# Minibinder variants against a Cellulophaga response regulator receiver

The target was a response regulator receiver from Cellulophaga.

Target sequence: MNIKSIILVDDDESTNFINSVFIKKLDIDVDVYKALNGEEALQILEESLEDSDFFPCLLTLDINMPVMNGWAFLERYKKLTTTIKDNCVIVMTTVSEDDKDLIRATDNEDVKEFFQKPMSDEKFSALLNKYFI

Starting binder sequence: PDWRSRGNETDEEDIEMALDHAVNLALAYEDHKARMAARGQLDQLPSDPQARKMLWRIDMIGRAAHDATGGDPERMAEWRRRFARRLRRRLRAR

The two are predicted to dock like this:
């Protein structure tokens, strides 16, 4: 598996914990980072430039978060260096099938997939096999 | 800060984190249940989407604890006793 880091971005601490356990069950050598909003996620990505062992990474991004929601994060992410953008796979997650959110995610060049919550060890395994082999 | 560091937890850390998360979610569920009762909507609780989501999360955390104990029935029984004790303590502290 050609992946070094997974960034879990969700304002719900229990969701981040549950997702980290799903990843642990895959038994892969990957570092897991947790962010409670888009601002924390940006800080993790910007600090990663000083860590040669951080990329490639997967970032799972919830839409509805305080401080900086998922859409606001993507507007800031668009302006980041290609060192980050070429080596990070972004997947968005949501609790509902809002047609506006699906269309918006599909139109965003930085978003690879859009999933309805909840995640699972099977969904994480499928993502890793699709984008990181 | 924790969000900036490696977050790979040991099984023992997962057991303790699972306990903390389960108690906090159970308290949130009781708060939600109380709000529905105040609105005269308690009979709608079994079908309420938010309540069902909270219960699902509690179930997932229990499964995480089970996995972290290696499925040991005695360790799971103790985890459940600790959960019940802490939840009762938190509810009484109101």
């Amino acid at each position: 598996m050609n992946i070094k880091s997974i960034i879990l971005v969700d304002d719900d601490e229990s969701t981040n914990f549950i997702n980290s356990v799903f990843i642990k069950k895959l038994d892969i050598d990957v570092d897991v980072y947790k962010a409670l909003n888009g601002e924390e996620a940006l800080q993790i990505l910007e600090e990663s430039l000083e860590d040669s062992d951080f990329f490639p990474c997967l970032l799972t991004l919830d839409i509805n978060m305080p401080v900086m929601n998922g859409w606001a994060f993507l507007e800031r992410y668009k302006k980041l260096t290609t060192t980050i953008k070429d080596n990070c796979v972004i997947v968005m997650t949501t609790v509902s099938e809002d047609d506006k959110d699906l269309i918006r995610a599909t139109d965003n060049e930085d978003v690879k997939e859009f999933f309805q919550k909840p995640m699972s060890d099977e969904k994480f395994s499928a993502l890793l096999n699709k984008y990181f082999i | 800060p924790d969000w900036r560091s490696r977050g790979n937890e040991t099984d023992e850390e997962d057991i303790e984190m699972a306990l903390d998360h389960a108690v906090n979610l159970a308290l949130a569920y009781e708060d939600h249940k109380a709000r529905m009762a105040a609105r005269g909507q308690l009979d709608q609780l079994p079908s309420d989407p938010q309540a069902r989501k909270m219960l699902w999360r509690i179930d997932m955390i229990g499964r995480a604890a089970h996995d972290a104990t290696g499925g040991d029935p005695e360790r799971m029984a103790e985890w459940r006793r600790r959960f019940a004790r802490r939840l009762r303590r938190r509810l009484r502290a109101r």

All structures and binding outcomes described here were predicted by computation, and none was measured.

## The binder's N-terminal loop

The first candidate combined W3V, R4Y and S5Y. In the starting design, binder Trp3 rested against target Glu40, Gln43 and Ile44, binder Arg4 grazed target Tyr33, and binder Ser5 had no consistent partner. With these mutations on the binder, predicted binding went down, and the start remained the current lead. The variant could not be placed reliably on the target, and no single mutation could be blamed.

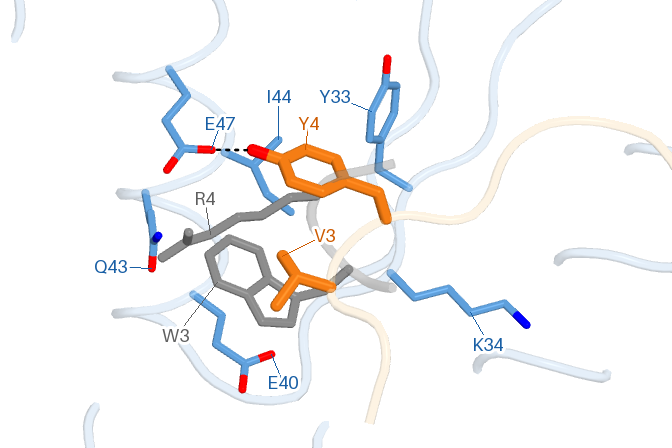
W3V and R4Y near target Tyr33, Glu40, Gln43 and Ile44, with old side chains in gray, new ones in orange and target residues in blue. Here and below, any dashes link polar atoms that lie close in one sampled model; the text follows the consensus of the predictions, so the two can differ.

R6H replaced a loop arginine that only brushed target Val32. Following this mutation, the binder was expected to bind less tightly than the current lead. Its position on the target was uncertain, and the arginine's faint contact did not explain the loss.

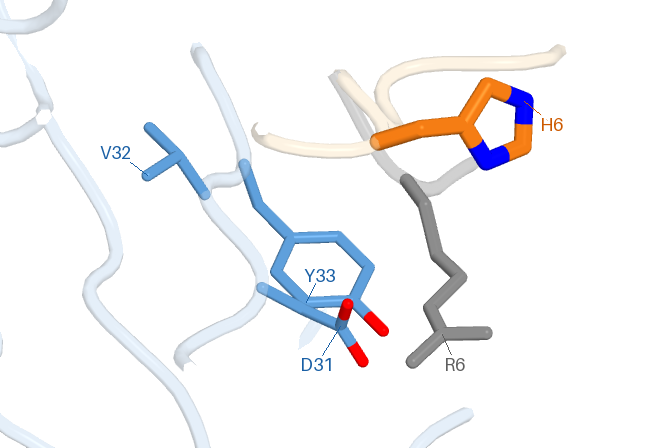
R6H beside target Asp31, Val32 and Tyr33.

W3R changed just the tryptophan that lay against target Glu40, Gln43 and Ile44. This variant's predicted affinity was lower than the current lead's. No dependable model of the complex emerged, but the patch probably suited a broad aromatic ring better than a flexible, charged side chain, despite the nearby glutamate.

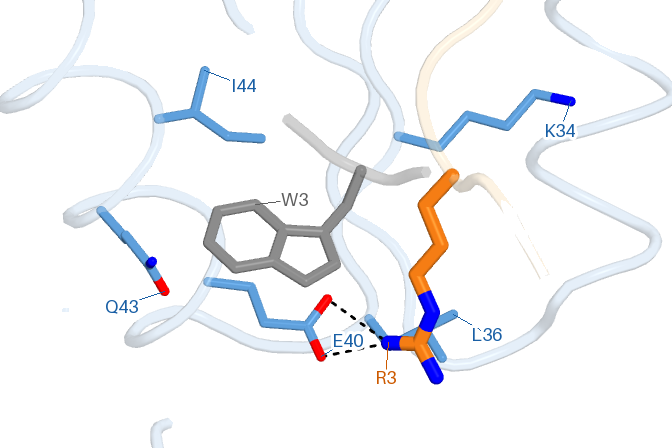
W3R near target Glu40, Gln43 and Ile44.

## Helix 1 and the target surface around Phe17

D14I removed a helix 1 aspartate that formed a salt bridge with target Lys24. The change helped predicted binding greatly, and this candidate became the current lead. Binder Ile14 sat against target Val21 and Lys24. Covering the valine and the hydrocarbon stem of the lysine was probably worth more than an exposed ion pair.

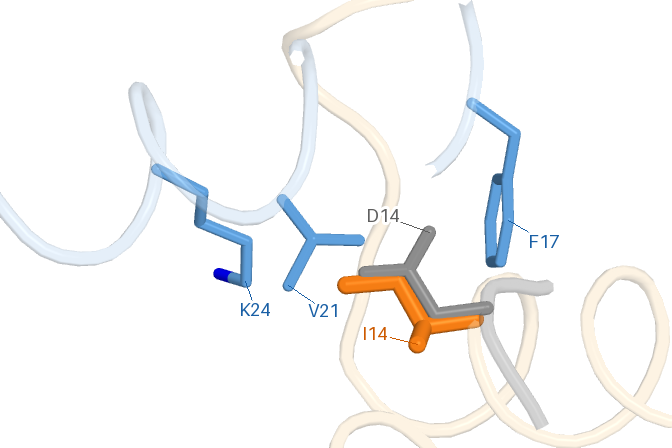
D14I with target Phe17, Val21 and Lys24.

The next candidate carried E9T in the loop, with A18M and H21V in helix 1. Binder Glu9 had formed a salt bridge with target Lys34, binder Ala18 had touched target Phe17, and binder His21 had lain across target Glu13, Ser14 and Phe17. The set was predicted to be highly detrimental to binding relative to the current lead. It gave no trustworthy pose, and the effects of the three mutations could not be separated.

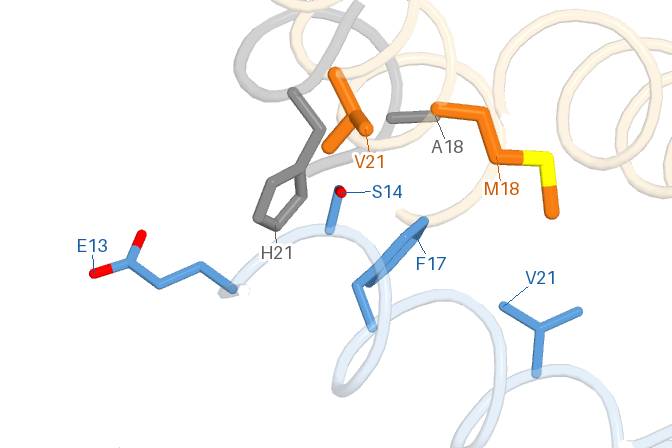
H21V and A18M near target Glu13, Ser14 and Phe17.

A18E altered only the alanine facing target Phe17. The variant's computed affinity decreased sharply from that of the current lead. Its binding mode was unresolved, but a larger, charged side chain plausibly fitted poorly into a tight space beside an aromatic ring.

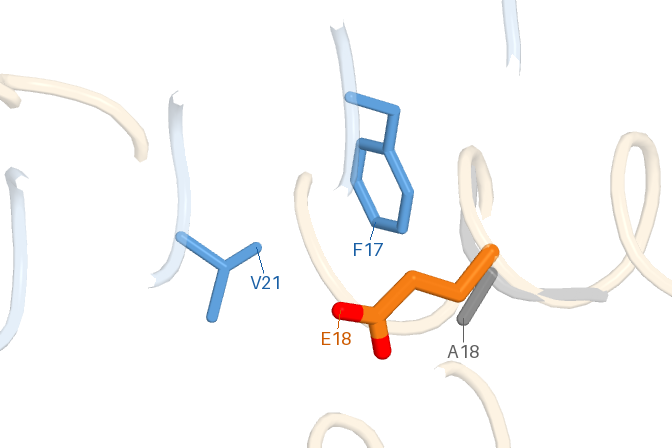
A18E, overlaid on the earlier design's pose, beside target Phe17 and Val21.

## The loop and helix 3 at the edges of the interface

G7I added a branched side chain to a loop position that lightly touched target Ser20 and Val32. With it on the binder, predicted binding was down against the current lead. Binder Ile7 did contact target Val32, but binder Asn8 lost its hydrogen bond to the backbone of target Val30, and binder Asp11 lost its salt bridge to target Lys24. Glycine's flexibility may have allowed the loop shape that those contacts required.

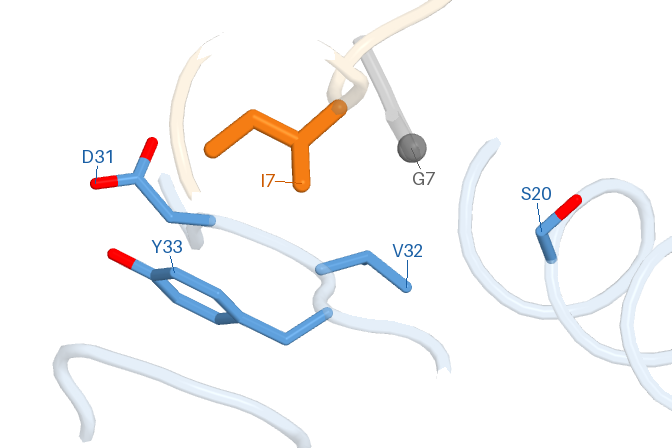
G7I near target Ser20, Asp31 and Val32.

D67M replaced a helix 3 aspartate that was salt-bridged to target Lys25. Following the mutation, the binder was predicted to hold the target less tightly than the current lead did. The methionine lay against target Phe22 and Lys25, and binder Trp3 and His21 gained contacts. However, the binder's Asn8 hydrogen bond and its Glu9 and Asp11 salt bridges disappeared, and the polar losses apparently outweighed the gains.

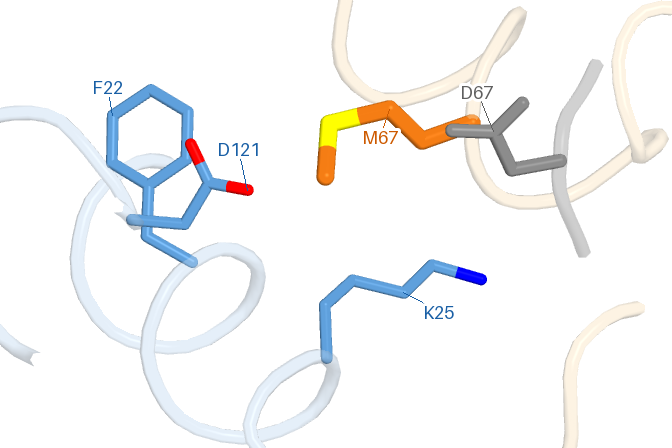
D67M with target Phe22, Lys25 and Asp121.

S5I changed a loop serine that skimmed target Val32 and Tyr33. Modelled affinity was lower for this variant than for the current lead. The isoleucine met target Ser20, Val32 and Lys34 and made a backbone hydrogen bond with that valine, while binder Trp3, Arg4 and Lys53 also gained contacts. The binder's Asn8, Glu9 and Asp11 interactions were again lost, suggesting that one stretch of the loop had engaged at the expense of another.

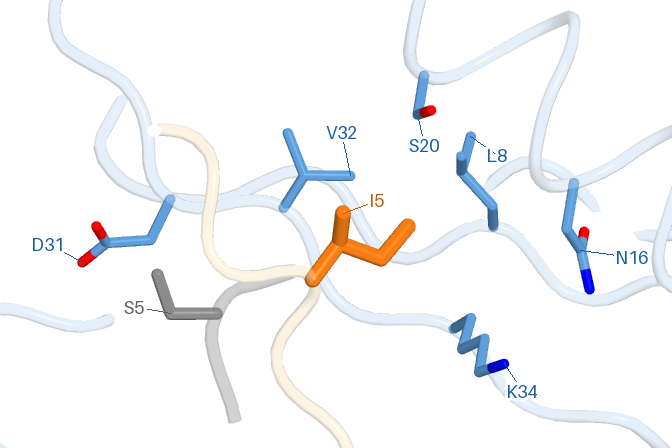
S5I among target Ser20, Val32 and Lys34.

E9R reversed the charge of the loop glutamate paired with target Lys34. The change hurt predicted binding severely compared with the current lead. No reliable pose was obtained, though turning an attraction to the lysine into a repulsion was a likely cause.

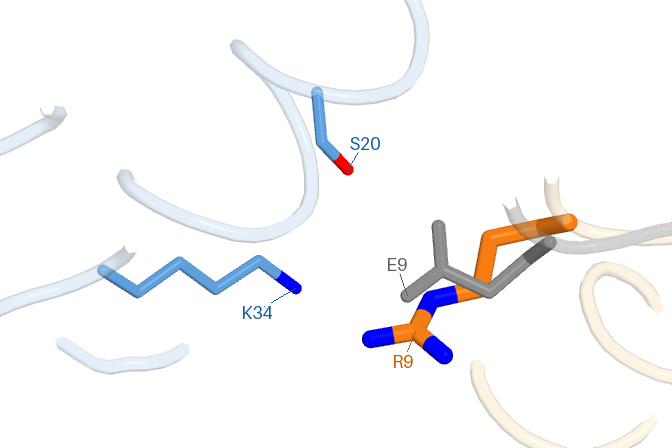
E9R near target Ser20 and Lys34.

R6M put methionine in place of the loop arginine that brushed target Val32. It was predicted to be detrimental to binding relative to the current lead. The methionine reached target Phe17 and Ser20, and binder Trp3, Arg4 and His21 picked up contacts. The cost probably lay once more in the loss of the binder's Asn8, Glu9 and Asp11 interactions.

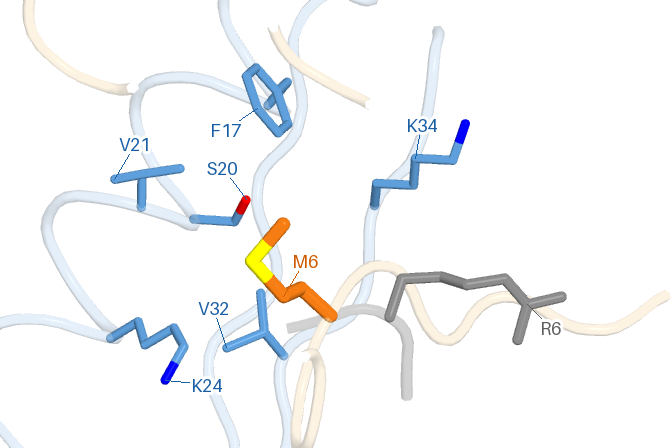
R6M with target Phe17, Ser20 and Val32.

## Helix 3 and the target loops around Val95 and Pro118

K53Y replaced a helix 3 lysine that made only glancing contact with target Val95. The variant's predicted affinity increased, and it became the current lead, carrying both D14I and K53Y. Binder Tyr53 formed a hydrogen bond with target Thr15. Hydrogen bonds also appeared from binder Trp3 to target Glu47 and from binder Arg57 to target Ser14. The rigid ring probably held its hydroxyl within reach of a partner that the lysine had not engaged.

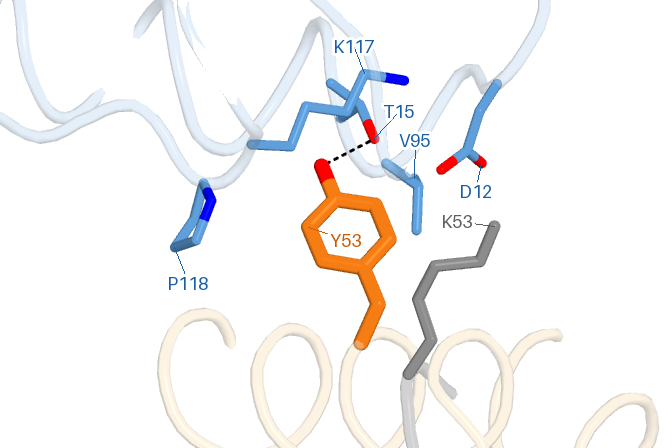
K53Y near target Thr15, Val95, Lys117 and Pro118.

Y53N, W56Y and D67S were made together in helix 3. Binder Tyr53 had bonded to target Thr15, binder Trp56 had covered target Ile18, Phe22 and Pro118, and binder Asp67 had paired with target Lys25. With these mutations on the binder, predicted binding fell far below the current lead's. Binder Asn53 and Ser67 found no lasting partners, binder Tyr56 kept only target Pro118, and binder Trp3 lost its bond to target Glu47. The smaller side chains seemed to lack reach, although their individual shares of the loss were unknown.

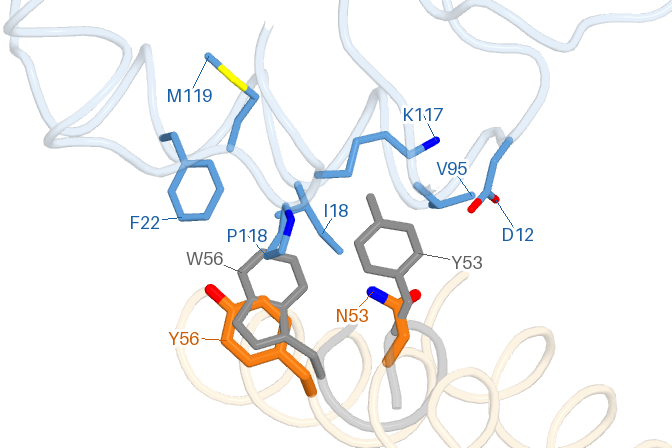
W56Y and Y53N near target Ile18, Phe22, Val95 and Pro118.

## Side-chain packing across the loop and helices

S5F placed an aromatic ring at a loop position with no stable target contact in the current lead. Following this mutation, the binder was expected to bind more tightly, and S5F was carried forward. Binder Phe5 settled against target Tyr33, Glu40, Gln43 and Ile44 and made a backbone hydrogen bond with target Lys34. Binder Trp3 gave up its contacts with target Glu40, Ile44 and Glu47, while binder Pro1 gained target Tyr33, Ile44 and Phe54. A flat ring may have suited this surface better than isoleucine had, although S5I was tested on an earlier lead.

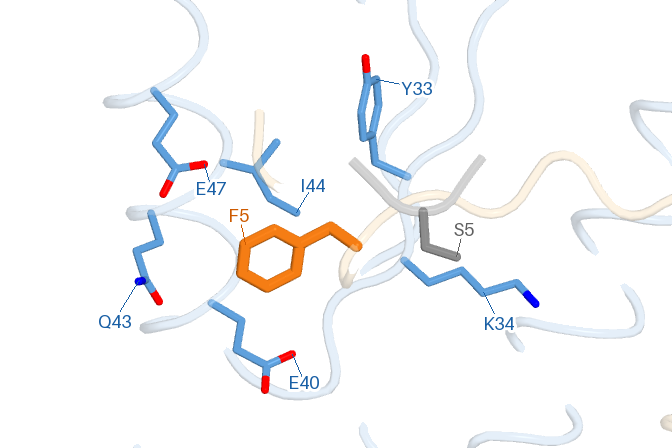
S5F, with the old binder overlaid on the new pose, near target Tyr33, Lys34, Glu40, Gln43 and Ile44.

G7F changed the loop glycine, which now shared a backbone hydrogen bond with target Val32. The variant's computed affinity was lower than the current lead's. The phenylalanine kept that bond and touched target Phe17, Ser20, Val32 and Lys34, but binder Asn8 lost its hold on target Val30, Asp31 and Val32. As with G7I, bulk here appeared to dislodge the neighbouring asparagine.

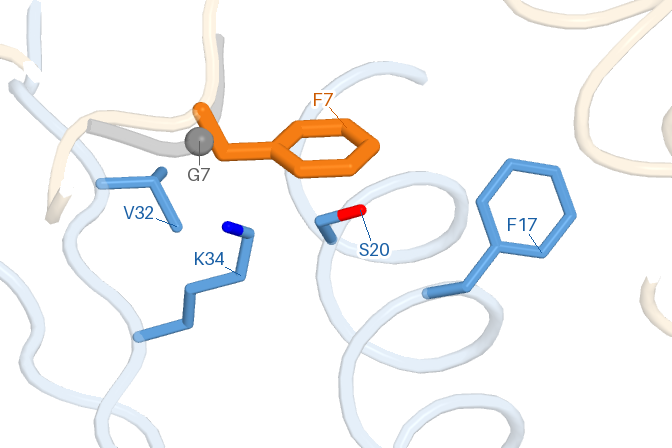
G7F among target Phe17, Ser20, Val32 and Lys34.

I14F enlarged the helix 1 residue that sat against target Phe17, Val21 and Lys24. The change hurt predicted binding badly relative to the current lead. The ring kept target Phe17 and Val21 but lost Lys24, and the binder shifted, losing its Pro1 contacts as its Trp3 gained others. Phenylalanine was probably too bulky or the wrong shape for a site that isoleucine fitted.

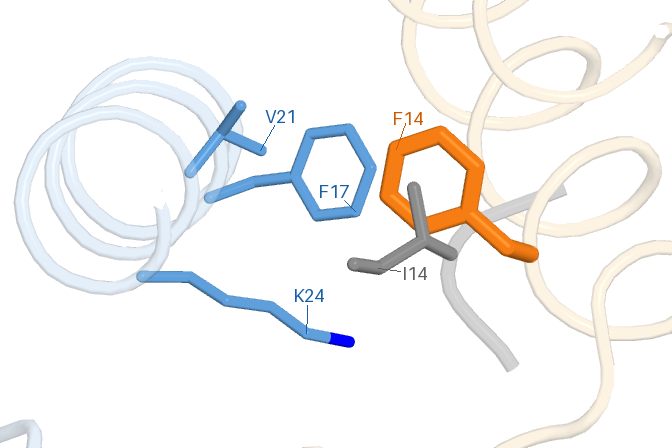
I14F with target Phe17, Val21 and Lys24.

R6L replaced the loop arginine, which in the current lead leaned on target Tyr33. The mutation was predicted to be detrimental to binding. The leucine contacted target Ser20, Val32 and Lys34, with a backbone hydrogen bond to the valine, while binder Pro1 lost its contacts. Like methionine before it, leucine may have drawn the loop into a less favorable arrangement.

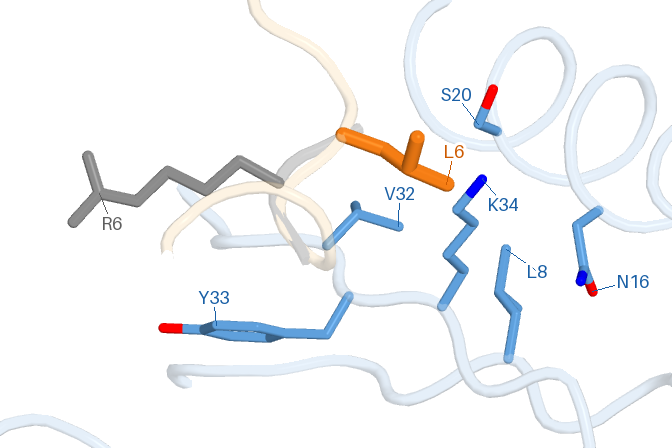
R6L, with the old binder overlaid on the new pose, near target Ser20, Val32, Tyr33 and Lys34.

R57S, I61L and A64I were combined in helix 3. Binder Arg57 had made a salt bridge with target Asp12, a hydrogen bond with target Ser14 and a contact with target Ile18. Binder Ile61 had touched target Phe17 and Ile18, and binder Ala64 had touched target Val21. The variant's predicted affinity increased over the current lead's, and all three mutations were kept.

Binder Ser57 only grazed target Ile18, binder Leu61 retained the isoleucine's partners, and binder Ile64 spanned target Ile18 and Val21. The pose also moved: binder Pro1 lost its contacts, binder Trp3 engaged target Lys34 and Ile44, and binder Arg4 met target Asp31. Fuller hydrophobic packing may have offset the arginine's lost bonds, but no candidate isolated any of these mutations.

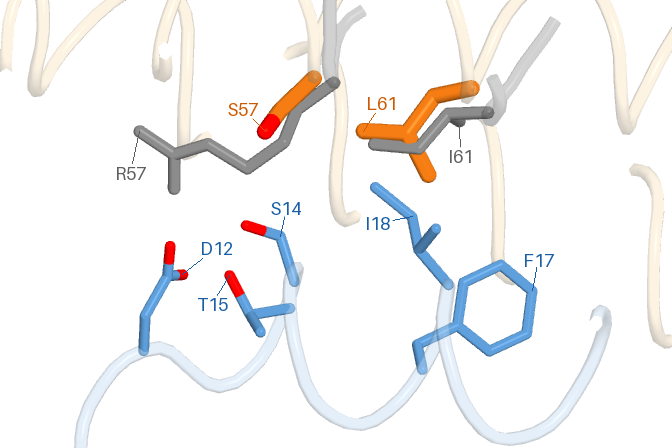
I61L and R57S near target Asp12, Ser14, Phe17 and Ile18.

## The whole interface

That last candidate was the best overall, with a confidently modelled interface and far better predicted binding than the start. It carried S5F, D14I, K53Y, R57S, I61L and A64I.

Final binder sequence: PDWRFRGNETDEEIIEMALDHAVNLALAYEDHKARMAARGQLDQLPSDPQARYMLWSIDMLGRIAHDATGGDPERMAEWRRRFARRLRRRLRAR

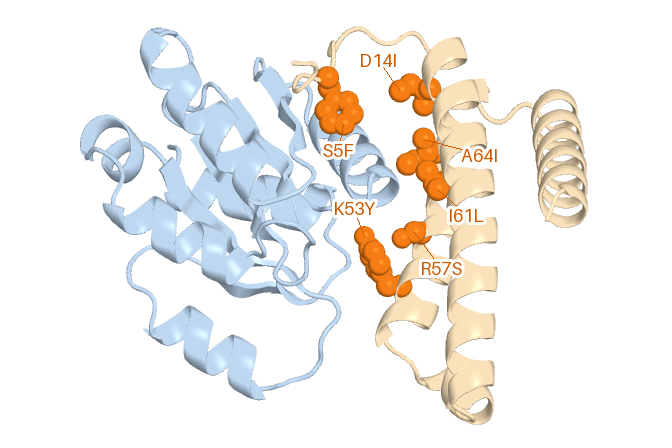
The final complex, with the target in pale blue, the binder in pale orange and the side chains that differ from the start as orange spheres.

The predictions favored hydrophobic cover for the target helix bearing Phe17, Ile18, Val21 and Phe22. In the final binder, Ile14, Met17 and His21 met this surface from helix 1, and Trp56, Met60, Leu61 and Ile64 met it from helix 3. The clearest preference was for isoleucine at binder position 14, over both aspartate and phenylalanine. At binder position 53 the models favored tyrosine, which bonded to target Thr15 and finally lay against target Val95, Lys117 and Pro118.

In the loop, the favored design had aromatic residues at binder positions 3 and 5. Binder Trp3 covered target Glu40, Gln43 and Ile44, and binder Phe5 ended up beside target Asn16, Phe17 and Ser20. Their backbones paired with the target strand at Lys34 and Val32, while binder Arg4 formed a salt bridge with target Asp31.

The predictions argued against arginine at binder positions 3 and 9, glutamate at position 18 and bulk at position 7. They also favored keeping binder Arg6 and Asp67 over the replacements tried, although neither was among the final contacts. Above all, they warned against judging a hydrophobic side chain by its new contacts alone, since several such mutations cost polar interactions elsewhere and lowered predicted binding.